Scientist: The target is a bacterial CoA-binding protein, with this sequence: MPFANPPDSEIRSILSNPTTVAVIGCSDNLSRDSLKIAILLKSRGFRVIPVNPALKPGALMEALGERVYPDLASIPFPVEIVDVFRRPEFLPEIAEQAIAKGARILWGQLGVINLDAARRAQGAGLTVVMDRCPAIEYGRLF

The starting minibinder is: MLFEILKAEKKGDDLNLIILGKGKYAELFPFVLLMEMEPEKVSPTEYKAKKDDVSIDLKIEENSEGILRFTIKIKKGGDLLAEIKKIVENFNKN

The predicted pose of the binder on its target:
């Protein structure tokens, strides 16, 4: 079955309804898109949880007002959106983590495309967005 | 507090703002404010953006304490004040 992203109306709805989003691969480097997009989402009212095992666990990321977590499972509260800045080969395991966390949306950033992961997450009831960036969608749809 | 609105003056359809930003993340404010408008970085300290009839000119100054001062002039976008206040509030919530 071919994968297709949700219609524009659903993407607009996701971005219009701020909730808790975990950013997988969130950098602490201002030059990196993962941090720029995390900060953009914070500015739009999302609660943005940085997830990156390469960063010091528990360190406060002040612009987000949140601690860094090493993985999705260690976040001690519900997460609705899992936003992925990792190479596509990691998406299957991140999809399993998102399913286990009870997330409703799996969002792969630009170039993060893995059809097996998408089918798995959709089969578990998640909405899957791939190869999309909130910054571009805000400009396109708002 | 990362951002503070020092001045917000609405004149007709135009809006003039002065916003202070503190800390290393404050330099991303132009991206956050302007990303929907396909901004042009005119220089390291100036951005211009236009969408429909609305145009924004954003200038950046830094004082000796590292605090950024954003001088923002908006033409035909006076109704954007509530949205900009919400952006600032979202950064100041913890």
């Amino acid at each position: 079955m071919p994968f297709a992203n949700p219609p524009d109306s659903e993407i607009r709805s996701i971005l219009s309804n701020p909730t808790t989003v975990a950013v997988i691969g969130c950098s602490d480097n201002l030059s990196r898109d993962s941090l720029k997009i995390a900060i953009l989402l914070k500015s739009r009212g999302f609660r943005v949880i940085p997830v990156n095992p390469a960063l010091k666990p528990g360190a406060l990321m002040e612009a987000l007002g949140e601690r860094v977590y090493p993985d999705l499972a260690s976040i001690p509260f519900p997460v609705e959106i899992v936003d992925v800045f990792r190479r596509p080969e990691f998406l299957p395991e991140i999809a399993e983590q998102a399913i286990a966390k009870g997330a409703r949306i799996l969002w792969g950033q630009l170039g993060v495309i893995n059809l097996d992961a998408a089918r798995r997450a959709q089969g578990a009831g998640l909405t899957v967005v791939m190869d999309r960036c909130p910054a571009i969608e805000y400009g396109r749809l708002f | 507090m990362l951002f503070e609105i020092l001045k917000a003056e609405k004149k007709g359809d135009d809006l003039n703002l002065i916003i202070l930003g503190k800390g290393k993340y404050a330099e991303l404010f132009p991206f956050v404010l302007l990303m929907e408008m396909e901004p042009e970085k005119v220089s390291p300290t100036e951005y211009k953006a236009k969408k429909d009839d609305v145009s924004i000119d954003l200038k950046i100054e830094e004082n000796s304490e590292g605090i950024l001062r954003f001088t923002i002039k908006i033409k035909k976008g006076g109704d954007l004040l509530a949205e900009i206040k919400k952006i600032v509030e979202n950064f100041n919530k913890n």

Colleague: Every structure and effect we discuss is computed, and none is measured.

Scientist: Is the binder variant Ile87Thr worth synthesizing if I want tighter binding?

Colleague: No, it is predicted to bind worse. Ile87, in the binder's second helix, grazes target Ser43 and Arg44, while threonine only brushes Ser43. Binder Lys93 gains a backbone hydrogen bond to target Lys42, but the smaller, more polar side chain may cover this edge less well. The starting design remains the parent.

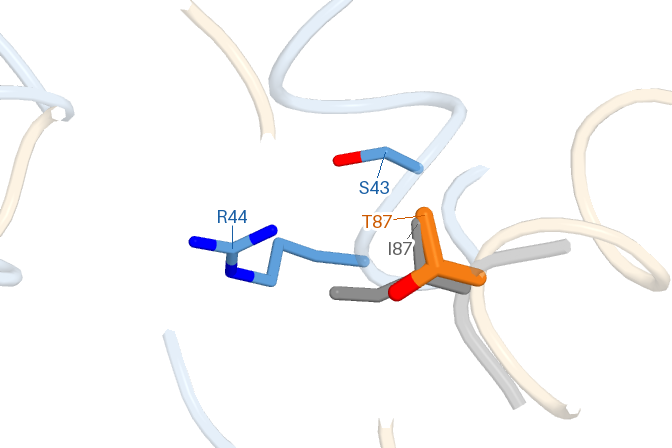
Ile87Thr is shown near target Ser43 and Arg44, with the old side chain gray, the new one orange and target residues blue. In every panel, a dashed line is a polar contact in that particular model; the discussion ignores those that don't recur across predictions.

Scientist: Would Phe31Glu hurt the binder's grip?

Colleague: Yes, the prediction is much weaker binding. Phe31, in the first helix, rests against target Lys36, and with glutamate the binder has no reliable placement. An acid beside a lysine may look attractive, but the ring probably uses the lysine's hydrocarbon stem, where a charge is a poor substitute. The parent stays.

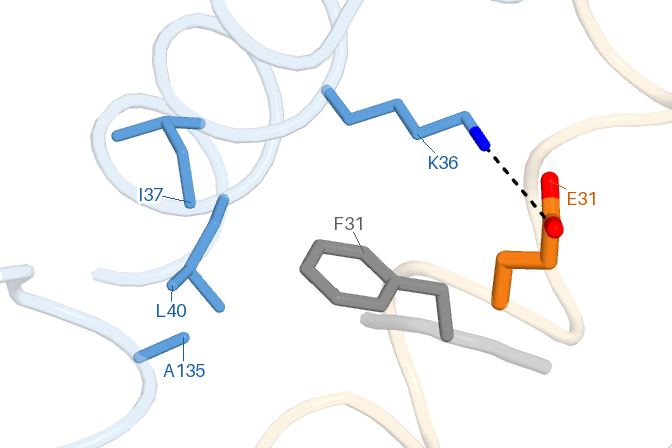
Phe31Glu is shown with target Lys36, Ile37, Leu40 and Ala135.

Scientist: How would you characterise the impact of Leu2Ile on the bound state?

Colleague: It is essentially unaltered in the prediction. Leu2, on the first strand, lies against target Ala63, whereas isoleucine only skims Glu62 and Ala63. Binder Lys93 gains the bond to target Lys42, and binder Phe91 loses contact with that lysine. Close packing at position 2 seems dispensable, and the parent keeps leucine.

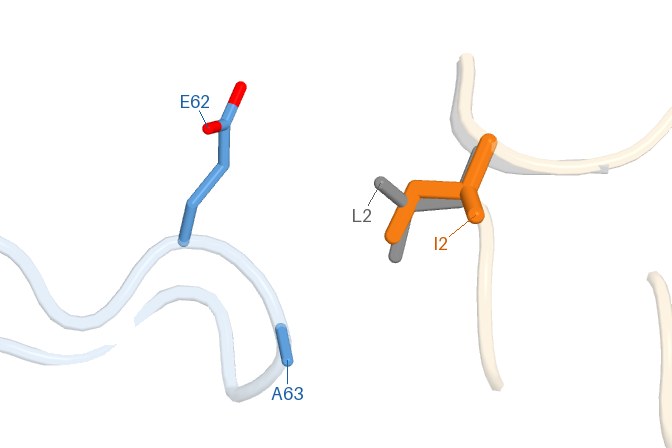
Leu2Ile is shown beside target Glu62 and Ala63.

Scientist: Is binding diminished with Tyr25Met, Met35Phe and Asn90Glu together?

Colleague: Yes, predicted binding is greatly diminished. In the parent, loop residue Tyr25 touches target Leu30, Leu35, Ile39 and Ala63. Met35, also in a loop, meets target Leu40, Ala135 and Tyr138, and Asn90, in the second helix, hydrogen-bonds to the target's Ser43 backbone. The variant has no dependable bound arrangement, so I cannot single out a mutation. All are dropped.

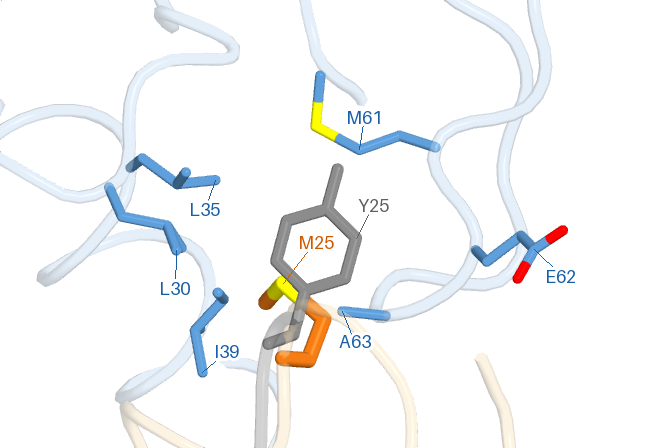
Tyr25Met is shown with target Leu30, Leu35, Ile39 and Ala63, with the variant laid onto the parent's pose.

Scientist: In what direction, if any, would Phe31Asn move binding?

Colleague: Sharply downward, by prediction. The ring against target Lys36 is gone, and again no convincing complex forms. Asparagine is neutral, so glutamate's charge is unlikely to be the whole problem. Both replacements give up hydrophobic bulk, which this site appears to need. Phe31 stays.

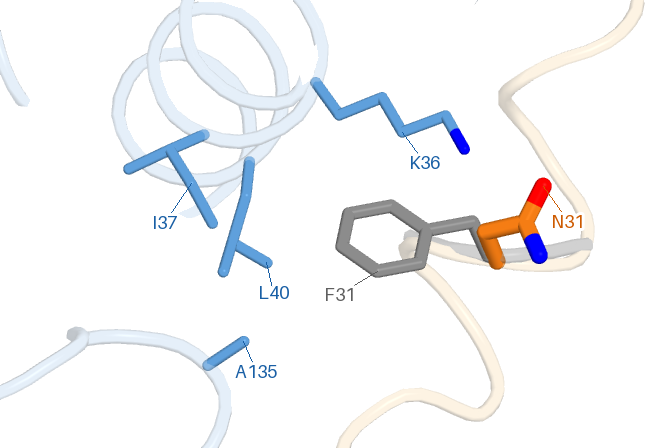
Phe31Asn is shown with target Lys36, Ile37, Leu40 and Ala135, with the variant laid onto the parent's pose.

Scientist: Would Phe91Leu be worth making?

Colleague: Yes, it is predicted to bind far better. Phe91, in the second helix, contacts target Ile39, Lys42 and Ser43, while leucine keeps only Ser43. Binder Val32 loses its packing on Ser43, and binder Lys93 gains the backbone bond to target Lys42. That bond also appears in earlier steps without benefit, so it is unlikely to explain the gain alone. A smaller side chain may let the helix settle more comfortably. This becomes the parent.

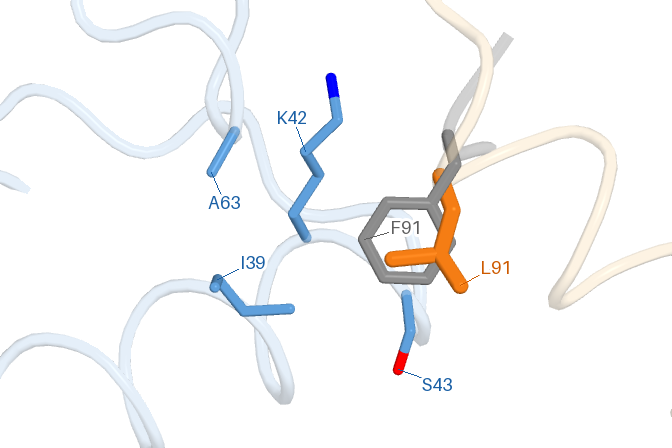
Phe91Leu is shown with target Ile39, Lys42, Ser43 and Ala63.

Scientist: Would combining Met1Phe, Glu36Leu and Ile87Trp hurt the grip?

Colleague: Yes, it is expected to weaken binding. Position 1 touches target Ala63 either way, and Trp87 reaches target Ser43 as well as Arg44. Leucine at loop position 36 lies against target Tyr138 and Gly139 but cannot make glutamate's salt bridge to Arg44. Binder Val32 and Lys51 also lose hydrogen bonds, to target Arg44 and Phe142 respectively. Trading polar partners for nonpolar contact is a plausible cause, though no mutation is isolated. The parent is unchanged.

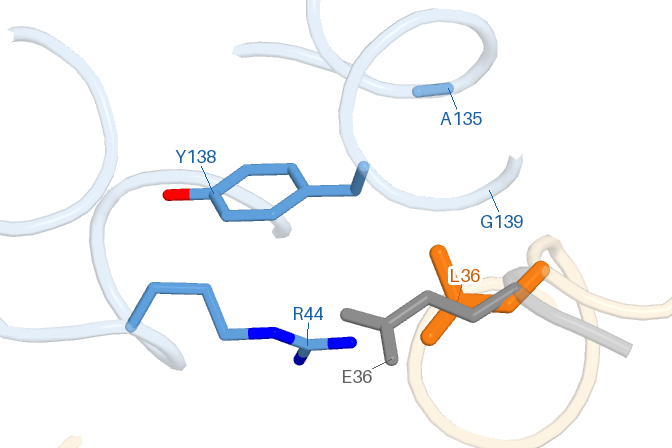
Glu36Leu is shown with target Arg44, Ala135, Tyr138 and Gly139.

Scientist: What does Leu91Tyr do to the bound state?

Colleague: It strongly destabilises the modelled complex. Leucine sits against target Ser43, whereas tyrosine touches Ile39 instead, and binder Met1 loses target Ala63. Both phenylalanine and tyrosine fare far worse than leucine here, which suggests that an aromatic ring fits this spot poorly. Leu91 stays.

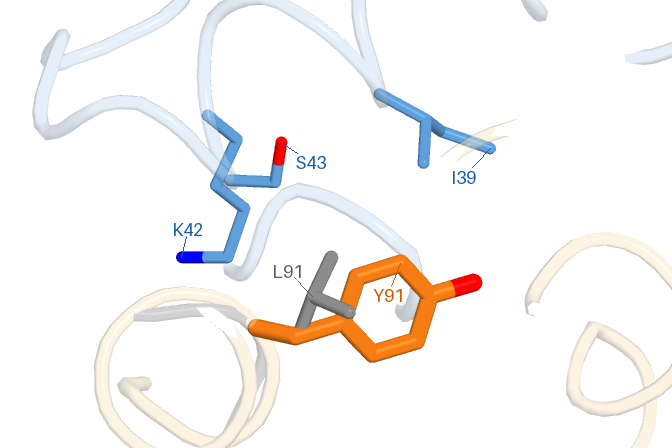
Leu91Tyr is shown with target Ile39, Lys42 and Ser43.

Scientist: Is binding diminished in the Lys24Phe variant?

Colleague: Yes, the prediction has it diminished. Lys24, in a loop, hardly reaches target Leu30. Phenylalanine makes firmer contact there, while binder Met1 again loses target Ala63. The contacts do not clearly explain the decline, but they show that an added hydrophobic contact need not help. We keep lysine.

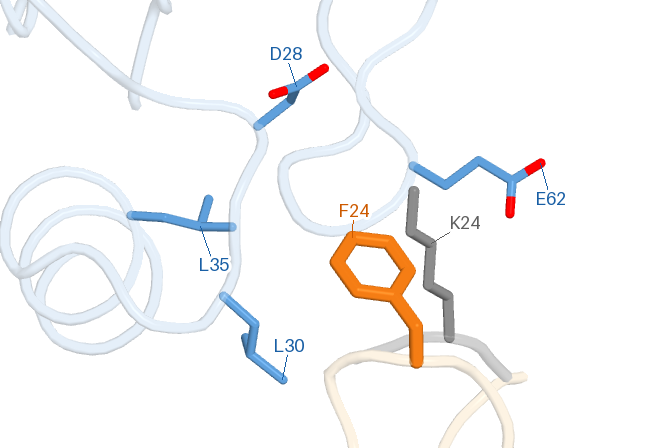
Lys24Phe is shown with target Asp28, Leu30, Leu35 and Glu62.

Scientist: Which way would Met1Thr move binding?

Colleague: Neither way; predicted binding stays about put. The terminal methionine touches target Ala63, while threonine makes no lasting contact, and binder Leu2 picks up target Glu62. Met1's contact therefore looks expendable, which makes its loss a weak explanation for the previous two steps. The parent retains Met1.

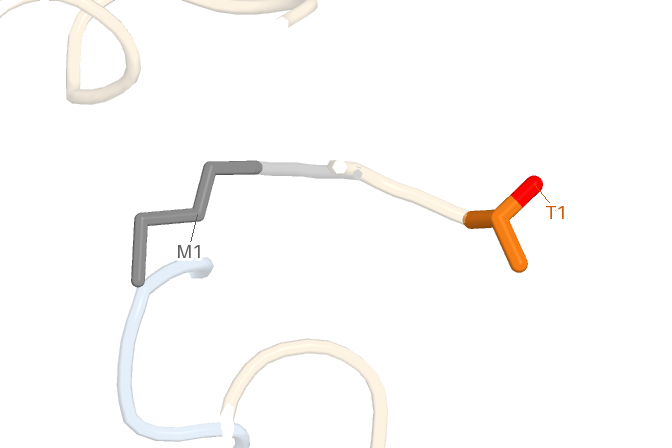
Met1Thr is shown with the old binder laid onto the new pose and no target residue close enough to draw.

Scientist: Is Leu28Val worth synthesizing?

Colleague: Yes, likely so, as predicted binding improves. Leu28, in the first helix, contacts target Leu30, Lys36 and Ile39. Valine keeps the hydrophobic partners Leu30 and Ile39 and releases Lys36, while binder Met35 loses target Tyr138. Lost contacts do not explain a gain by themselves, but the shorter side chain may fit this patch with less crowding. This is the new parent.

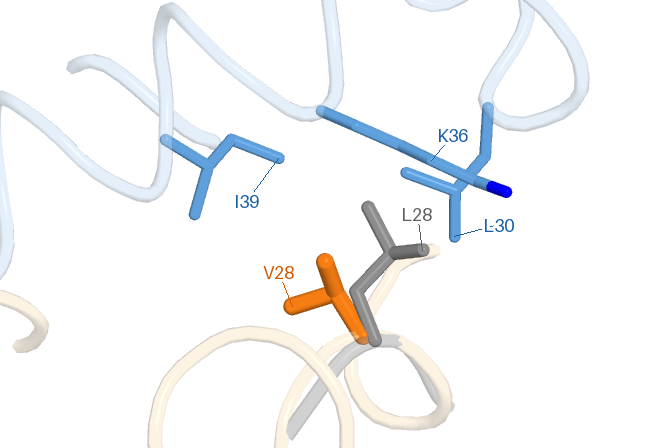
Leu28Val is shown with target Leu30, Lys36 and Ile39.

Scientist: Would Met35Val, Pro39Lys and Glu89Ala together hurt the grip?

Colleague: No, they are predicted to improve it. Met35 touches just target Ala135 in this parent, whereas valine reaches Leu40, Ala135 and Tyr138. Binder positions 39, on a strand, and 89, in the second helix, have no persistent target contact before or after.

Binder Phe31 gains target Ala135, and binder Glu36 gains packing on target Arg44 and Phe142. Against that, binder Val32 loses target Ile39 and its bond to Arg44, and binder Lys51 loses its bond to target Gly139. Better seating around position 35 is plausible, but the other mutations could act through the binder's fold, so the credit belongs to the set. All three join the parent.

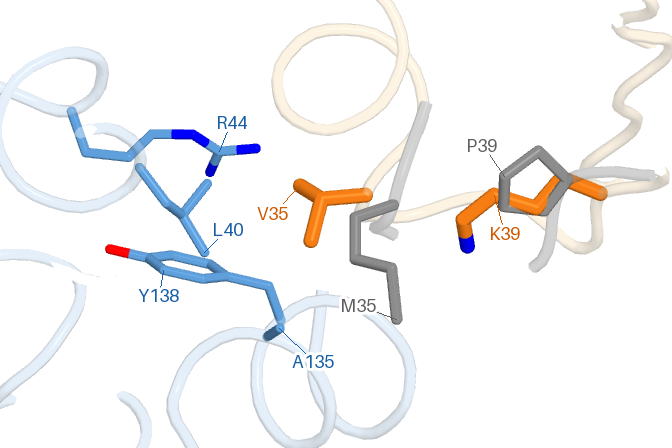
Met35Val and Pro39Lys are shown with target Leu40, Arg44, Ala135 and Tyr138.

Scientist: How would you describe the bound state with Val32Ile, Lys51Arg and Leu91Phe?

Colleague: Destabilised, according to the prediction. In the first helix, Ile32 presses on target Ile39, Leu40 and Ser43, which valine only grazes, and makes a backbone bond to Arg44. Arg51, on a strand, keeps lysine's bond to the target's Phe142 backbone and adds packing. Phe91 regains target Ile39, but the backbone bonds from binder positions 91 and 93 to target Lys42 vanish, while Asn90 gains one. Given the earlier results, the returning ring is a reasonable suspect, although this step cannot isolate it. The parent stands.

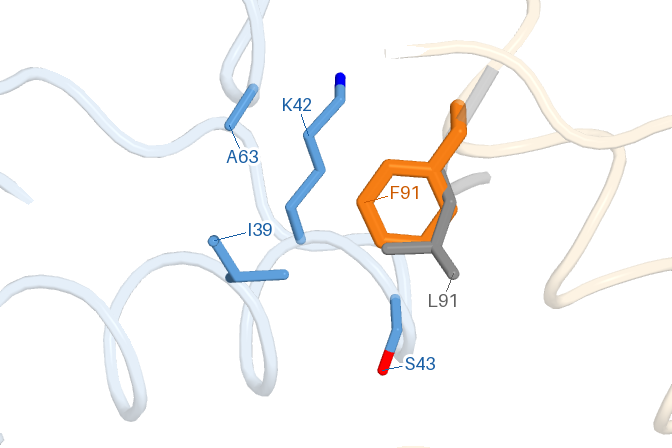
Leu91Phe is shown with target Ile39, Lys42, Ser43 and Ala63.

Scientist: Does Phe31Met diminish binding?

Colleague: No, predicted binding is about the same. Phe31 now contacts target Lys36, Leu40 and Ala135, and methionine keeps Lys36 and Leu40. Set beside glutamate and asparagine in the earlier parent, this suggests that the site needs a sizeable hydrophobic side chain, aromatic or not. With no gain, Phe31 stays.

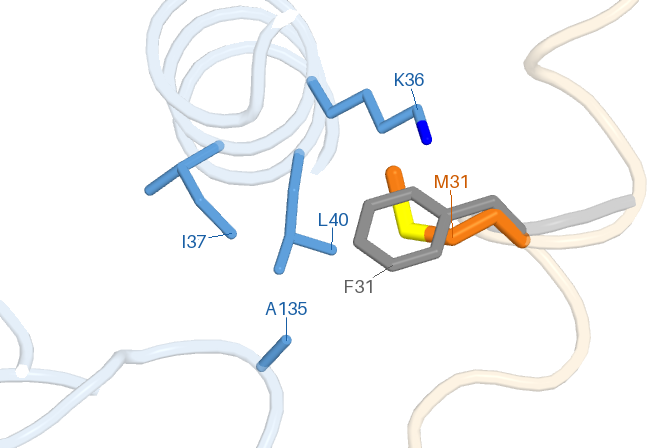
Phe31Met is shown with target Lys36, Ile37, Leu40 and Ala135.

Scientist: In what direction would Val35Ala move binding?

Colleague: It is expected to stay roughly level. Alanine keeps target Leu40, loses Ala135 and Tyr138, and forms a backbone-to-backbone hydrogen bond with Gly139. Binder Val32 gains packing on target Ile39 and Ser43 and a bond to Arg44, while binder Glu36 loses packing on Arg44. These shifts may offset one another, so valine's extra reach seems optional. The parent keeps Val35.

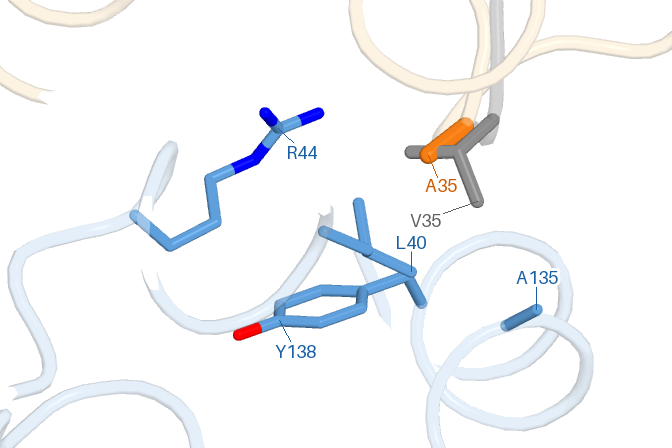
Val35Ala is shown with target Leu40, Arg44, Ala135 and Tyr138.

Scientist: Is Tyr25Phe worth making for tighter binding?

Colleague: Probably not; predicted binding looks unchanged. Removing the hydroxyl costs a hydrogen bond to the target's Asp28 backbone, and contact with Ala63 goes too, but the ring still lies on Leu30 and Leu35. Binder Val32 and Ile87 gain contacts around target Ser43 and Arg44, while binder Glu36 loses packing on Arg44. The hydroxyl appears nonessential, though the parent keeps it.

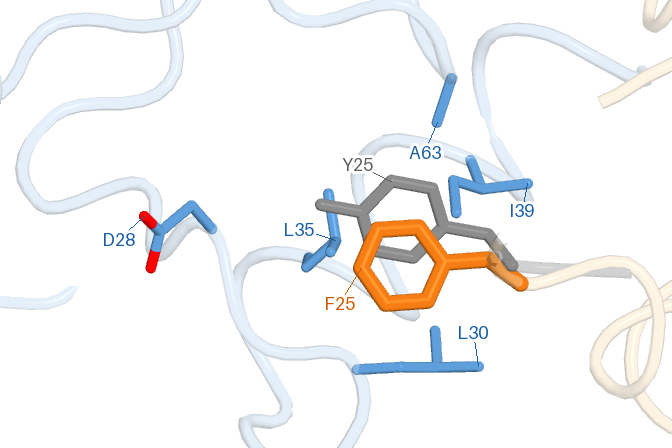
Tyr25Phe is shown with target Asp28, Leu30, Leu35, Ile39 and Ala63.

Scientist: Which design comes out best overall?

Colleague: The one carrying Leu28Val, Met35Val, Pro39Lys, Glu89Ala and Phe91Leu. It is predicted to bind far better than the start, with a confidently modelled interface.

Its sequence is: MLFEILKAEKKGDDLNLIILGKGKYAEVFPFVLLVEMEKEKVSPTEYKAKKDDVSIDLKIEENSEGILRFTIKIKKGGDLLAEIKKIVANLNKN

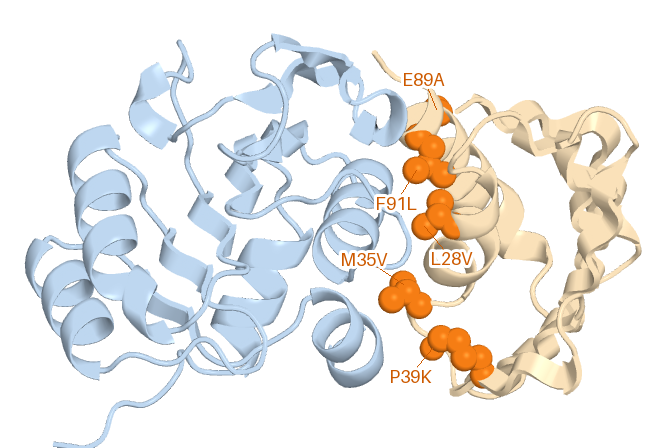
The final complex is shown with the target pale blue, the binder pale orange and side chains that differ from the start as orange spheres.

Scientist: What does this target want from a binder?

Colleague: The predictions favor well-fitted hydrophobic side chains over sheer bulk. Binder position 31 needs a substantial nonpolar group, phenylalanine or methionine, against target Lys36 and Leu40. Position 91 favors leucine beside target Ser43, and position 28 prefers valine to leucine against target Leu30 and Ile39. Either tyrosine or phenylalanine serves at 25, over target Leu30 and Leu35, and either valine or alanine at 35, beside target Leu40.

The best model also holds a salt bridge from binder Glu36 to target Arg44, and hydrogen bonds from binder Lys51 and Asn90 to the target backbone at Phe142 and Ser43. These seem sensible to keep, although they change only in combined steps. Positions 1 and 2 look tolerant. The predictions argue against small polar or acidic residues at 31, aromatic rings at 91, threonine at 87 and phenylalanine at 24, and against assuming that more contact means a better design.